The target is a cupin domain-containing protein from Eubacteriales, and the sequence used here may be just one domain of it. The binding site lies mostly near its N-terminus, where a short helix leads through a loop into a strand, and takes in parts of other strands nearby. The binder is a nanobody of 118 residues, numbered sequentially rather than by an antibody scheme.

Target sequence: MIKKQEELKVTVTEKAKGGEGVFVNEHVLVGDEFFGKGRLYAKCKLAPGHSVGNHTHTGEMEVCYFLSGEGTVECDGVETKVKAGDVNLVNPGENHAVINTGNEDLVYMALILYA

Starting nanobody: QVQLVESGGGLVQPGGSLRLSCAASGFTFSDYQMNWYRQVPGQGLEWVTSILESGIAVYADSVKGRFTVSRDNPKSTVSLQMNSLKPEDTGVYYCMALLFGDFDEEHWGQGTQVTVSS

Here is the predicted structure of the unmutated complex.
């Protein structure tokens, strides 16, 4: 089966995890398509200055694979710059925030698998 | 009983305008994100626009600049102003109310037909 990009489910969240602005997810997988093994596989977008606030993953991991734009990932108060091709791997029990500190949309793939 | 009722669809020439309305009842409207989807003939549902509880709107690229979504929380209505309509905008337009929680709640209307043809 082929899913056309314009037919993908979109969710929009304001101040995601206590962040700033708007977080847009274009979902690659939904519902039972995870076979119970995860809960998120989406192309995510943050406009300049927008962010997903700091949060901890419990019983799950997250991978953020950056596709375009520039941003900053924060973990335990330490900020690290990220760009296209970089990966933020969040193991169970770890925290992160994702901030668009650049001038273009920050676009990345997000995957959450259950531990 | 939750209800969403769309209205305002019809036949319009290319370049014309329509205004869709969605009347909501049976829930606390201001707590819900409101969404418009459309079903184009021969395709699945396509996301068109969302308007957040706060009133912030986000649009699909295909409609940005031509469509404007708005909500009136006291009247429990969401509206979609569609300008510069194209034949590709033809479809059944559905209003959807979304509440995030332990289990996300989605409530769908019955749809209203929009036909853009010369």
């Amino acid at each position: 089966m082929i899913k056309k990009q314009e037919e993908l489910k979109v969710t929009v969240t304001e101040k995601a995890k206590g962040g700033e602005g708007v977080f847009v997810n274009e979902h690659v997988l939904v519902g039972d398509e995870f076979f119970g093994k995860g809960r998120l596989y989406a192309k995510c977008k943050l406009a300049p200055g927008h962010s997903v606030g700091n949060h901890t993953h419990t019983g799950e991991m997250e991978v953020c694979y950056f596709l375009s734009g520039e941003g900053t990932v924060e973990c335990d108060g330490v900020e690290t710059k990220v760009k296209a091709g970089d990966v933020n791997l969040v193991n169970p029990g770890e925290n992160h925030a994702v901030i668009n500190t650049g001038n273009e949309d920050l676009v990345y793939m997000a995957l959450i698998l259950y531990a | 009983q939750v209800q969403l009722v769309e209205s305002g669809g019809g036949l319009v020439q290319p370049g014309g305008s329509l205004r869709l309305s969605c009347a909501a009842s049976g829930f606390t409207f201001s707590d819900y994100q409101m969404n418009w989807y459309r079903q184009v003939p021969g395709q699945g549902l396509e996301w068109v626009t969302s308007i957040l509880e706060s009133g912030i709107a986000v649009y699909a690229d295909s409609v940005k600049g031509r469509f404007t979504v708005s909500r009136d929380n006291p009247k429990s209505t969401v509206s979609l102003q569609m300008n510069s309509l194209k034949p590709e905008d033809t479809g059944v337009y559905y209003c959807m109310a979304l509440l995030f929680g332990d289990f996300d709640e989605e409530h769908w209307g019955q749809g209203t037909q929009v036909t853009v043809s010369s």

All the structures and binding effects that follow are computed, not measured.

In the starting model, the nanobody's framework meets the helical end of the site: its G44 makes a backbone hydrogen bond to target E7, its E46 lies against target E6, and its W47 rests on target V10. CDR2 sits farther along, with L52 against target V12 and E14, S54 hydrogen-bonded to E14, I56 against E14 and V22, and V58 against V12. From CDR3, E106 forms a salt bridge with target K9. Each candidate adds one mutation to the best nanobody so far, which I call the baseline.

The first candidate carries S50->T in CDR2, which is predicted to make the nanobody stickier toward the target. The serine only grazes target V12, whereas the threonine packs against it. Threonine keeps the hydroxyl and adds a methyl group, a plausible way to close a small gap beside a hydrophobic side chain. The gain comes even though the salt bridge from nanobody E106 to target K9 drops out of the model. T50 joins the baseline.

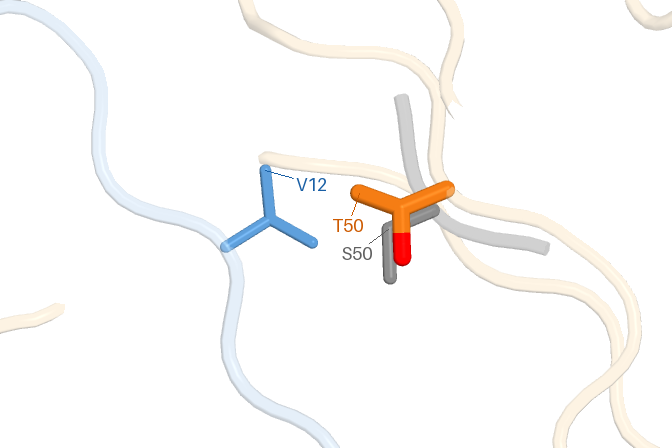
S50->T beside target V12, with the old side chain in gray, the new one in orange and target residues in blue. Here and below, any dashes link polar atoms that lie close in one sampled model; a bond that most other predictions lack is treated as absent in the text.

Introduce I56->Y, also in CDR2, and what you get is a predicted decline in binding. Isoleucine and tyrosine both lie against target V22, so the larger ring and its hydroxyl find no new partner. The contacts alone do not explain the loss, though a flat ring may fit this spot less neatly than a branched aliphatic side chain. I56 stays.

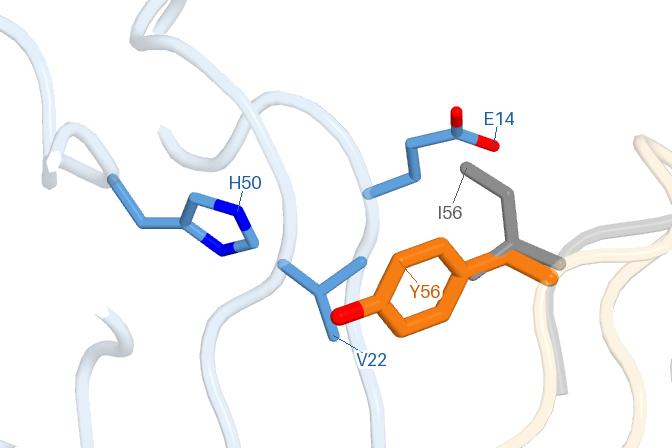
I56->Y with target E14, V22 and H50.

According to the prediction, the E106->D variant, altered in CDR3, binds far worse than the baseline. The glutamate has no steady target contact at this stage, yet with aspartate the nanobody cannot be placed on the target with any confidence. The charge is the same and the side chain just one methylene shorter. Reach toward target K9 or the shape of CDR3 might matter, but the contacts give no answer. We keep E106.

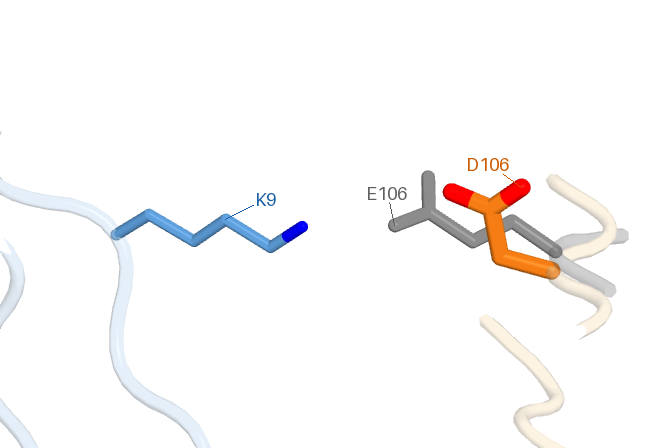
E106->D near target K9.

With L52->F in CDR2, the nanobody is expected to associate much less readily than the baseline. The leucine lies against target V12 and E14, and the phenylalanine variant has no reliable pose. Since both side chains are hydrophobic, I suspect size and shape: a rigid ring may not fit where the leucine meets the target strand. The mutation is dropped.

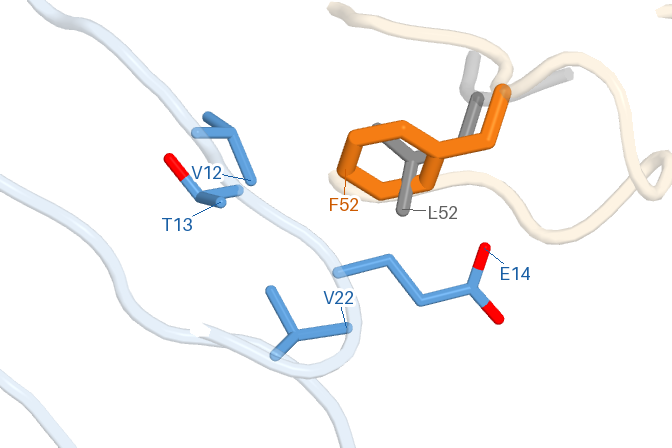
L52->F with target V12, T13, E14 and V22.

For S54->K in CDR2, the computed effect on binding is unfavorable. A lysine near target E14 looks attractive on paper, but it makes no lasting contact with the target, and the serine's hydrogen bond to E14 is gone. The salt bridge between nanobody E106 and target K9 returns without making up the difference. A short, well-placed hydroxyl seems to be worth more here than a positive charge on a long, flexible chain, and S54 is retained.

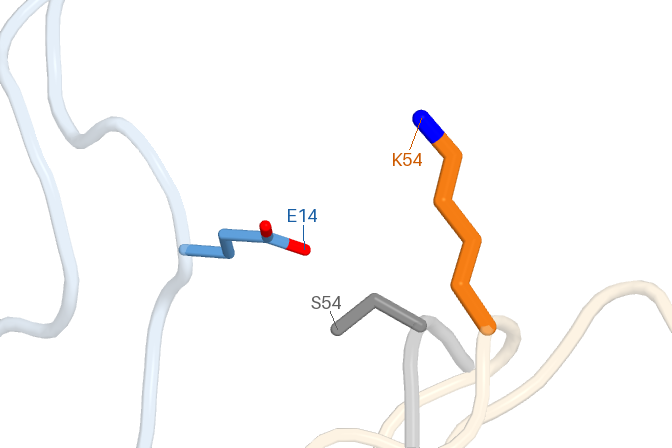
S54->K beside target E14.

If the nanobody acquires L52->I, the modelled complex is about as stable as before. Isoleucine lies against target V12 and E14 just as leucine does, consistent with an exchange of equal size and similar chemistry. Elsewhere, nanobody W47 gains a backbone-to-backbone hydrogen bond with target E6, I56 meets target E14, and F100 meets target T11. These additions bring no clear benefit, so the baseline keeps its leucine.

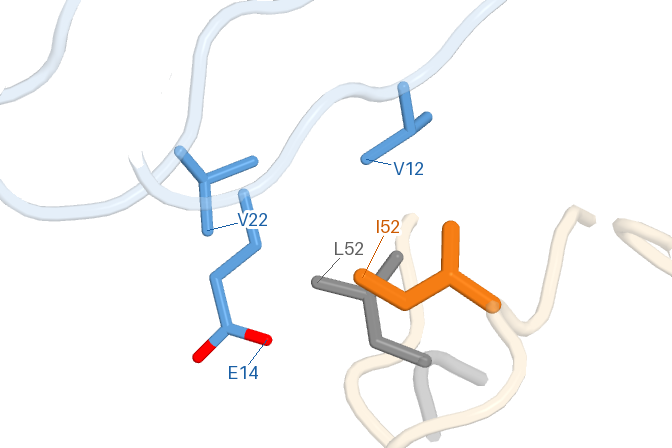
L52->I with target V12, E14 and V22.

L52->Y is predicted to leave the nanobody much less sticky toward the target. In place of leucine's packing on target V12 and E14, we have a complex that cannot be modelled with confidence. Tyrosine's hydroxyl could in principle bond to a glutamate, but it comes on a ring like phenylalanine's, and the similar outcome points to bulk as the problem. This mutation is also set aside.

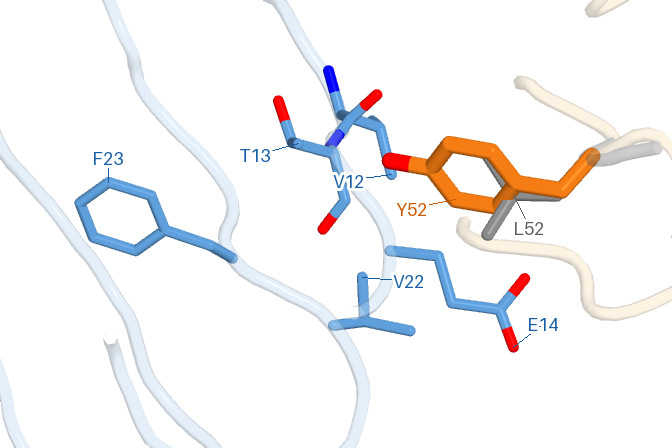
L52->Y, with the variant laid onto the earlier design's pose, near target V12, T13, E14, V22 and F23.

Make the mutation I56->F and predicted binding falls sharply. The isoleucine rests on target V22, while the phenylalanine variant finds no convincing position on the target. Neither aromatic residue has improved on isoleucine here, although the contacts do not tell us why phenylalanine fares so much worse than tyrosine. The baseline is unchanged.

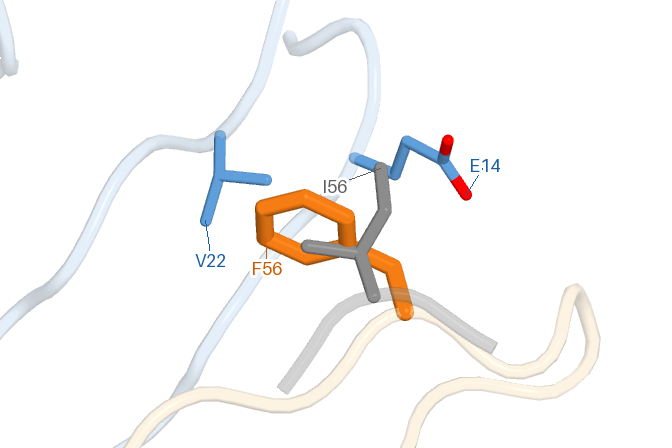
I56->F with target E14 and V22.

The V58->N variant, another CDR2 change, is computed to bind far worse than the baseline. Valine packs against target V12, and with asparagine the pose becomes uncertain. The side chains are similar in size, so polarity is the likely cost: an amide set against a valine gives up its bonds to water and gets none in return. V58 remains.

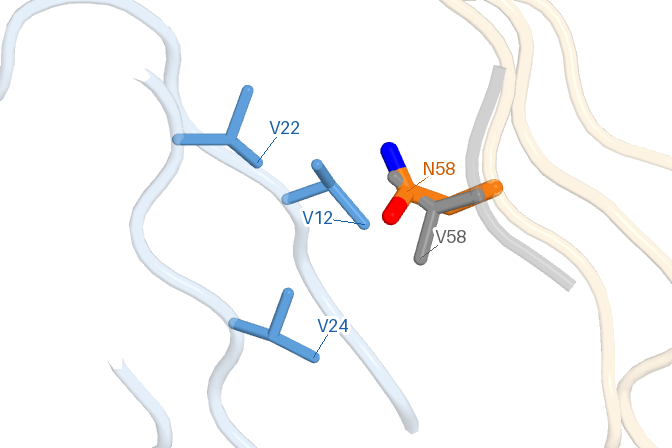
V58->N with target V12, V22 and V24.

With L52->T, the nanobody is predicted to associate more readily than the baseline. Threonine gives up leucine's contact with target V12, but it still packs against target E14 and now hydrogen-bonds to it as well. My reading is that a small hydroxyl-bearing residue satisfies the carboxylate without crowding the strand, which fits the tolerance of isoleucine and the losses with rings. Nanobody E53 also comes close to target E14, a pairing of like charges that does not cancel the gain. T52 is carried forward alongside T50.

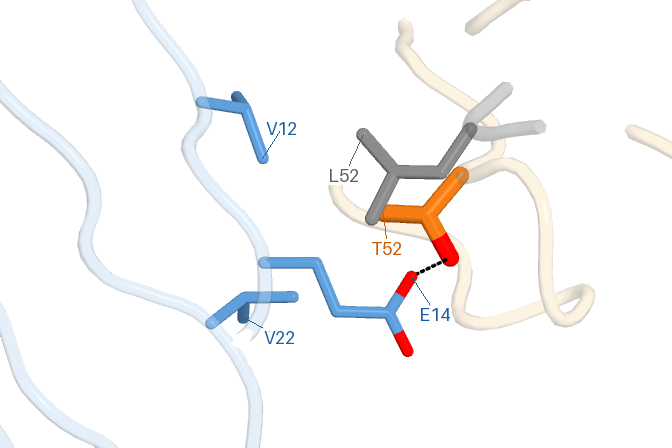
L52->T with target V12, E14 and V22.

The modelled effect of F100->D in CDR3 is favorable. The phenylalanine only brushes target V12 and T13, and the aspartate has no steady target contact at all. What changes is the packing elsewhere: nanobody F103 now lies against target K9 and T11, and I56 against target E14. The benefit is therefore probably indirect. Replacing a little-used ring with a residue that is comfortable in water may let CDR3 settle more closely on the target. D100 enters the baseline.

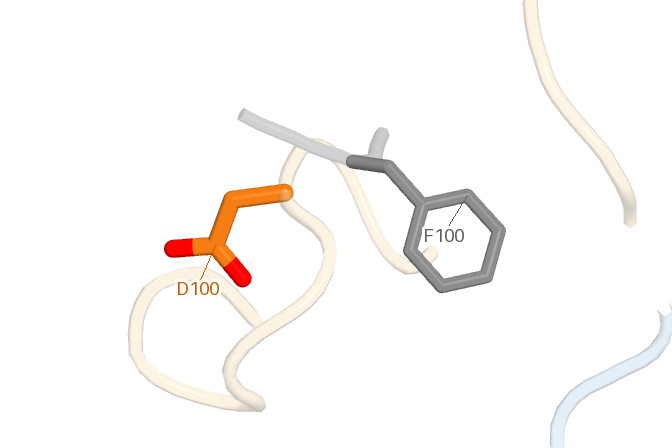
F100->D, with the old binder laid onto the new pose and no target residue close enough to be drawn.

Give this baseline I56->Y, and the predicted complex is about as stable as before. Isoleucine now touches both target E14 and V22, whereas tyrosine keeps only V22. The same mutation was unfavorable before T52 and D100 were in place, so its cost appears to depend on the surrounding residues, though the contacts do not show how. It offers no gain in either setting, and I56 stays.

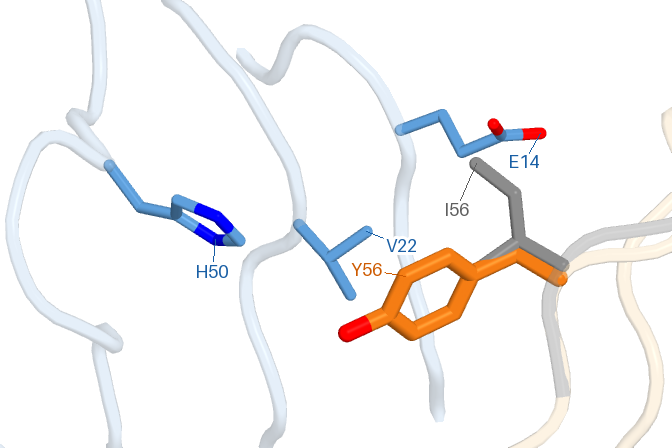
I56->Y in the updated baseline, with target E14, V22 and H50.

In the prediction, T52->K makes the nanobody far less sticky toward the target. Threonine packs on target E14 and hydrogen-bonds to it, while the lysine variant has no dependable pose. As at position 54, an opposite charge does not stand in for a hydroxyl. Lysine is probably too long for a position so close to the target strand, and we keep T52.

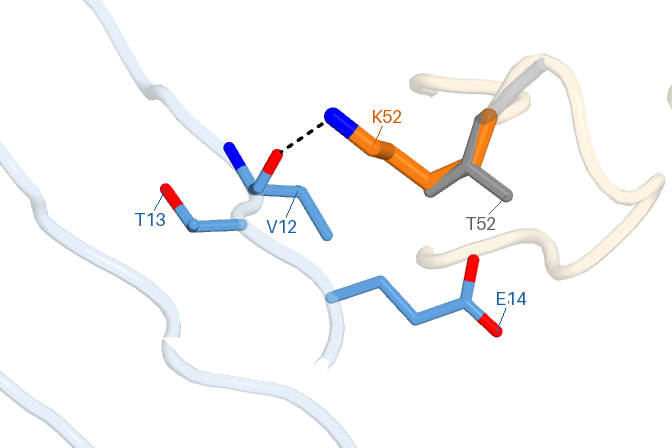
T52->K with target V12, T13 and E14.

Introduce N35->P in CDR1 and the result is a large drop in predicted binding. Asparagine makes only glancing contact with target V10, and proline makes no consistent contact, a difference that seems too small to explain the loss. This position normally lies in a strand of the nanobody fold. Proline lacks a backbone NH and restricts backbone angles, so it may distort the sheet that supports the binding face. N35 is retained.

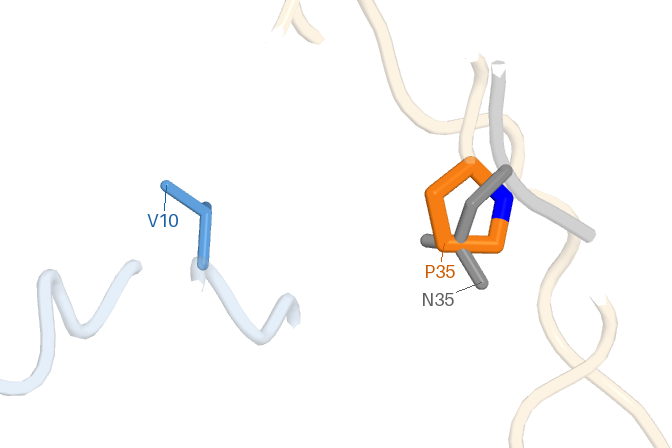
N35->P near target V10.

According to the model, the T52->Y variant binds far worse than the baseline. Threonine's hydrogen bond and packing with target E14 give way to a complex with no trustworthy pose. Both residues carry a hydroxyl, so that group alone is not enough, and it apparently needs to sit on a short side chain. Tyrosine has now fared badly here in place of both leucine and threonine, and T52 stays.

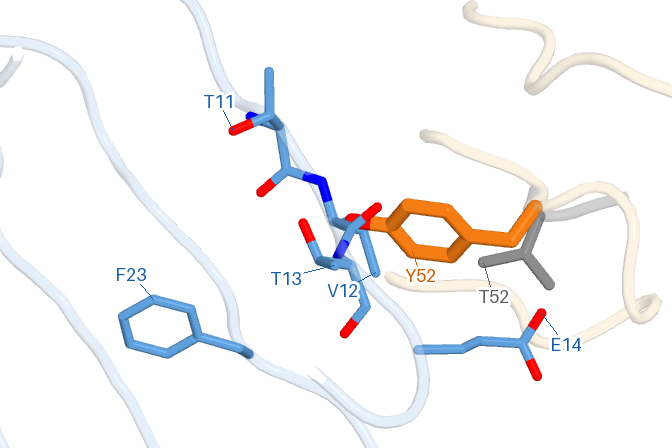
T52->Y, with the variant laid onto the earlier design's pose, near target T11, V12, T13, E14 and F23.

With V58->F, the nanobody is expected to associate much less readily than the baseline. Valine by now packs against target V12 and V24, and phenylalanine keeps both and adds V22. Elsewhere, however, nanobody I56 loses target E14 and F103 loses target V30. A like-charge approach between nanobody K64 and target K45 also disappears. The ring may be propping the partners apart, gaining local contact at the expense of the wider fit. Taken with the asparagine result, this suggests that position 58 needs to be both compact and nonpolar, so the valine remains.

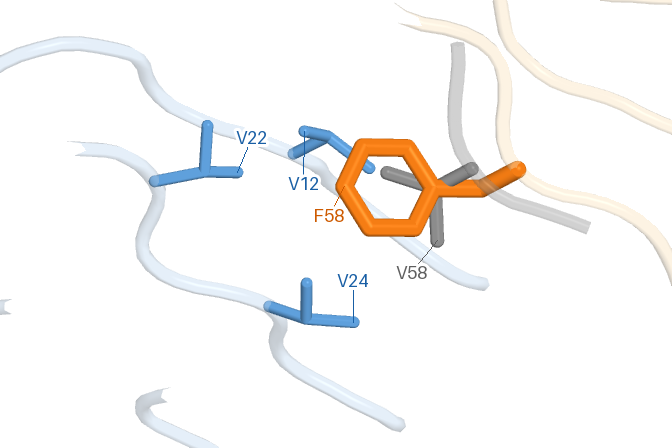
V58->F with target V12, V22 and V24.

The computed effect of L98->D in CDR3 is unfavorable. Leucine just skims target T11, and aspartate has no stable target contact. So slight a contact hardly accounts for the decline, and the leucine may instead help support the loop. Aspartate helped at position 100, but that does not extend to every lightly engaged hydrophobic residue in CDR3. L98 is kept.

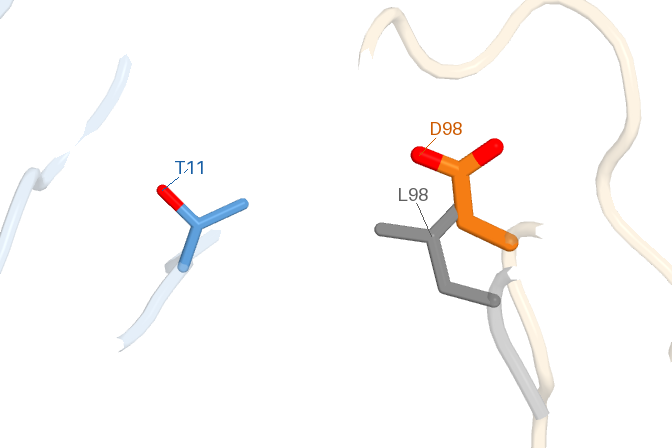
L98->D near target T11.

The best design overall carries S50->T, L52->T and F100->D. It is predicted to bind far better than the starting nanobody, with moderate confidence in the modelled interface.

Final nanobody: QVQLVESGGGLVQPGGSLRLSCAASGFTFSDYQMNWYRQVPGQGLEWVTTITESGIAVYADSVKGRFTVSRDNPKSTVSLQMNSLKPEDTGVYYCMALLDGDFDEEHWGQGTQVTVSS

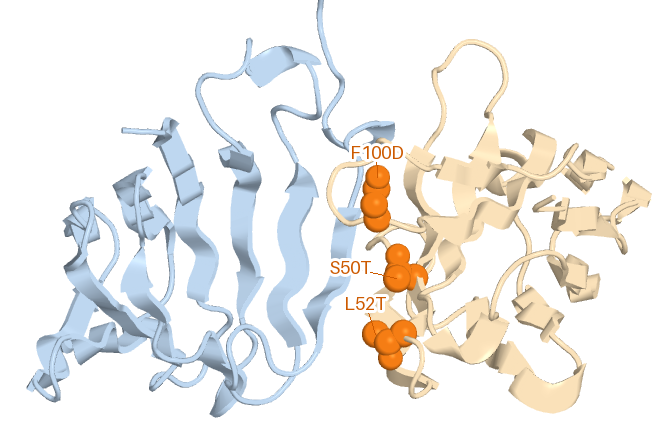
The whole final complex, with the target in pale blue, the nanobody in pale orange and the side chains that differ from the start as orange spheres.

For this target, the predictions favor a close fit of compact side chains along the strand from V10 to E14. The target's V12, V22 and V24 offer a hydrophobic patch, served by nanobody T50 on V12, V58 on V12 and V24, and I56 on V22. Target E14 is best met by short hydroxyl-bearing residues, T52 and S54, with I56 packed alongside, and nanobody Q33 adds a hydrogen bond to the backbone of target V12. The framework holds the helical end through G44, E46 and W47, although none of these was mutated. In CDR3, F103 lies across target K9, T11, H27 and V30, and E106 again pairs with target K9 in the final model, while position 100 does better as aspartate than as phenylalanine.

The predictions argue against rings at nanobody positions 52 and 58, against lysine at 52 or 54 as a way to reach target E14, and against a polar amide at 58. Aromatics at 56 are at best neutral. They also favor leaving N35, L98 and E106 in place, since proline at 35 and aspartate at 98 or 106 are costly even when the original residue has little contact with the target. Like charges remain close between nanobody E46 and target E6, E53 and target E14, and K64 and target K45, and whether mutating those nanobody residues would help is untested.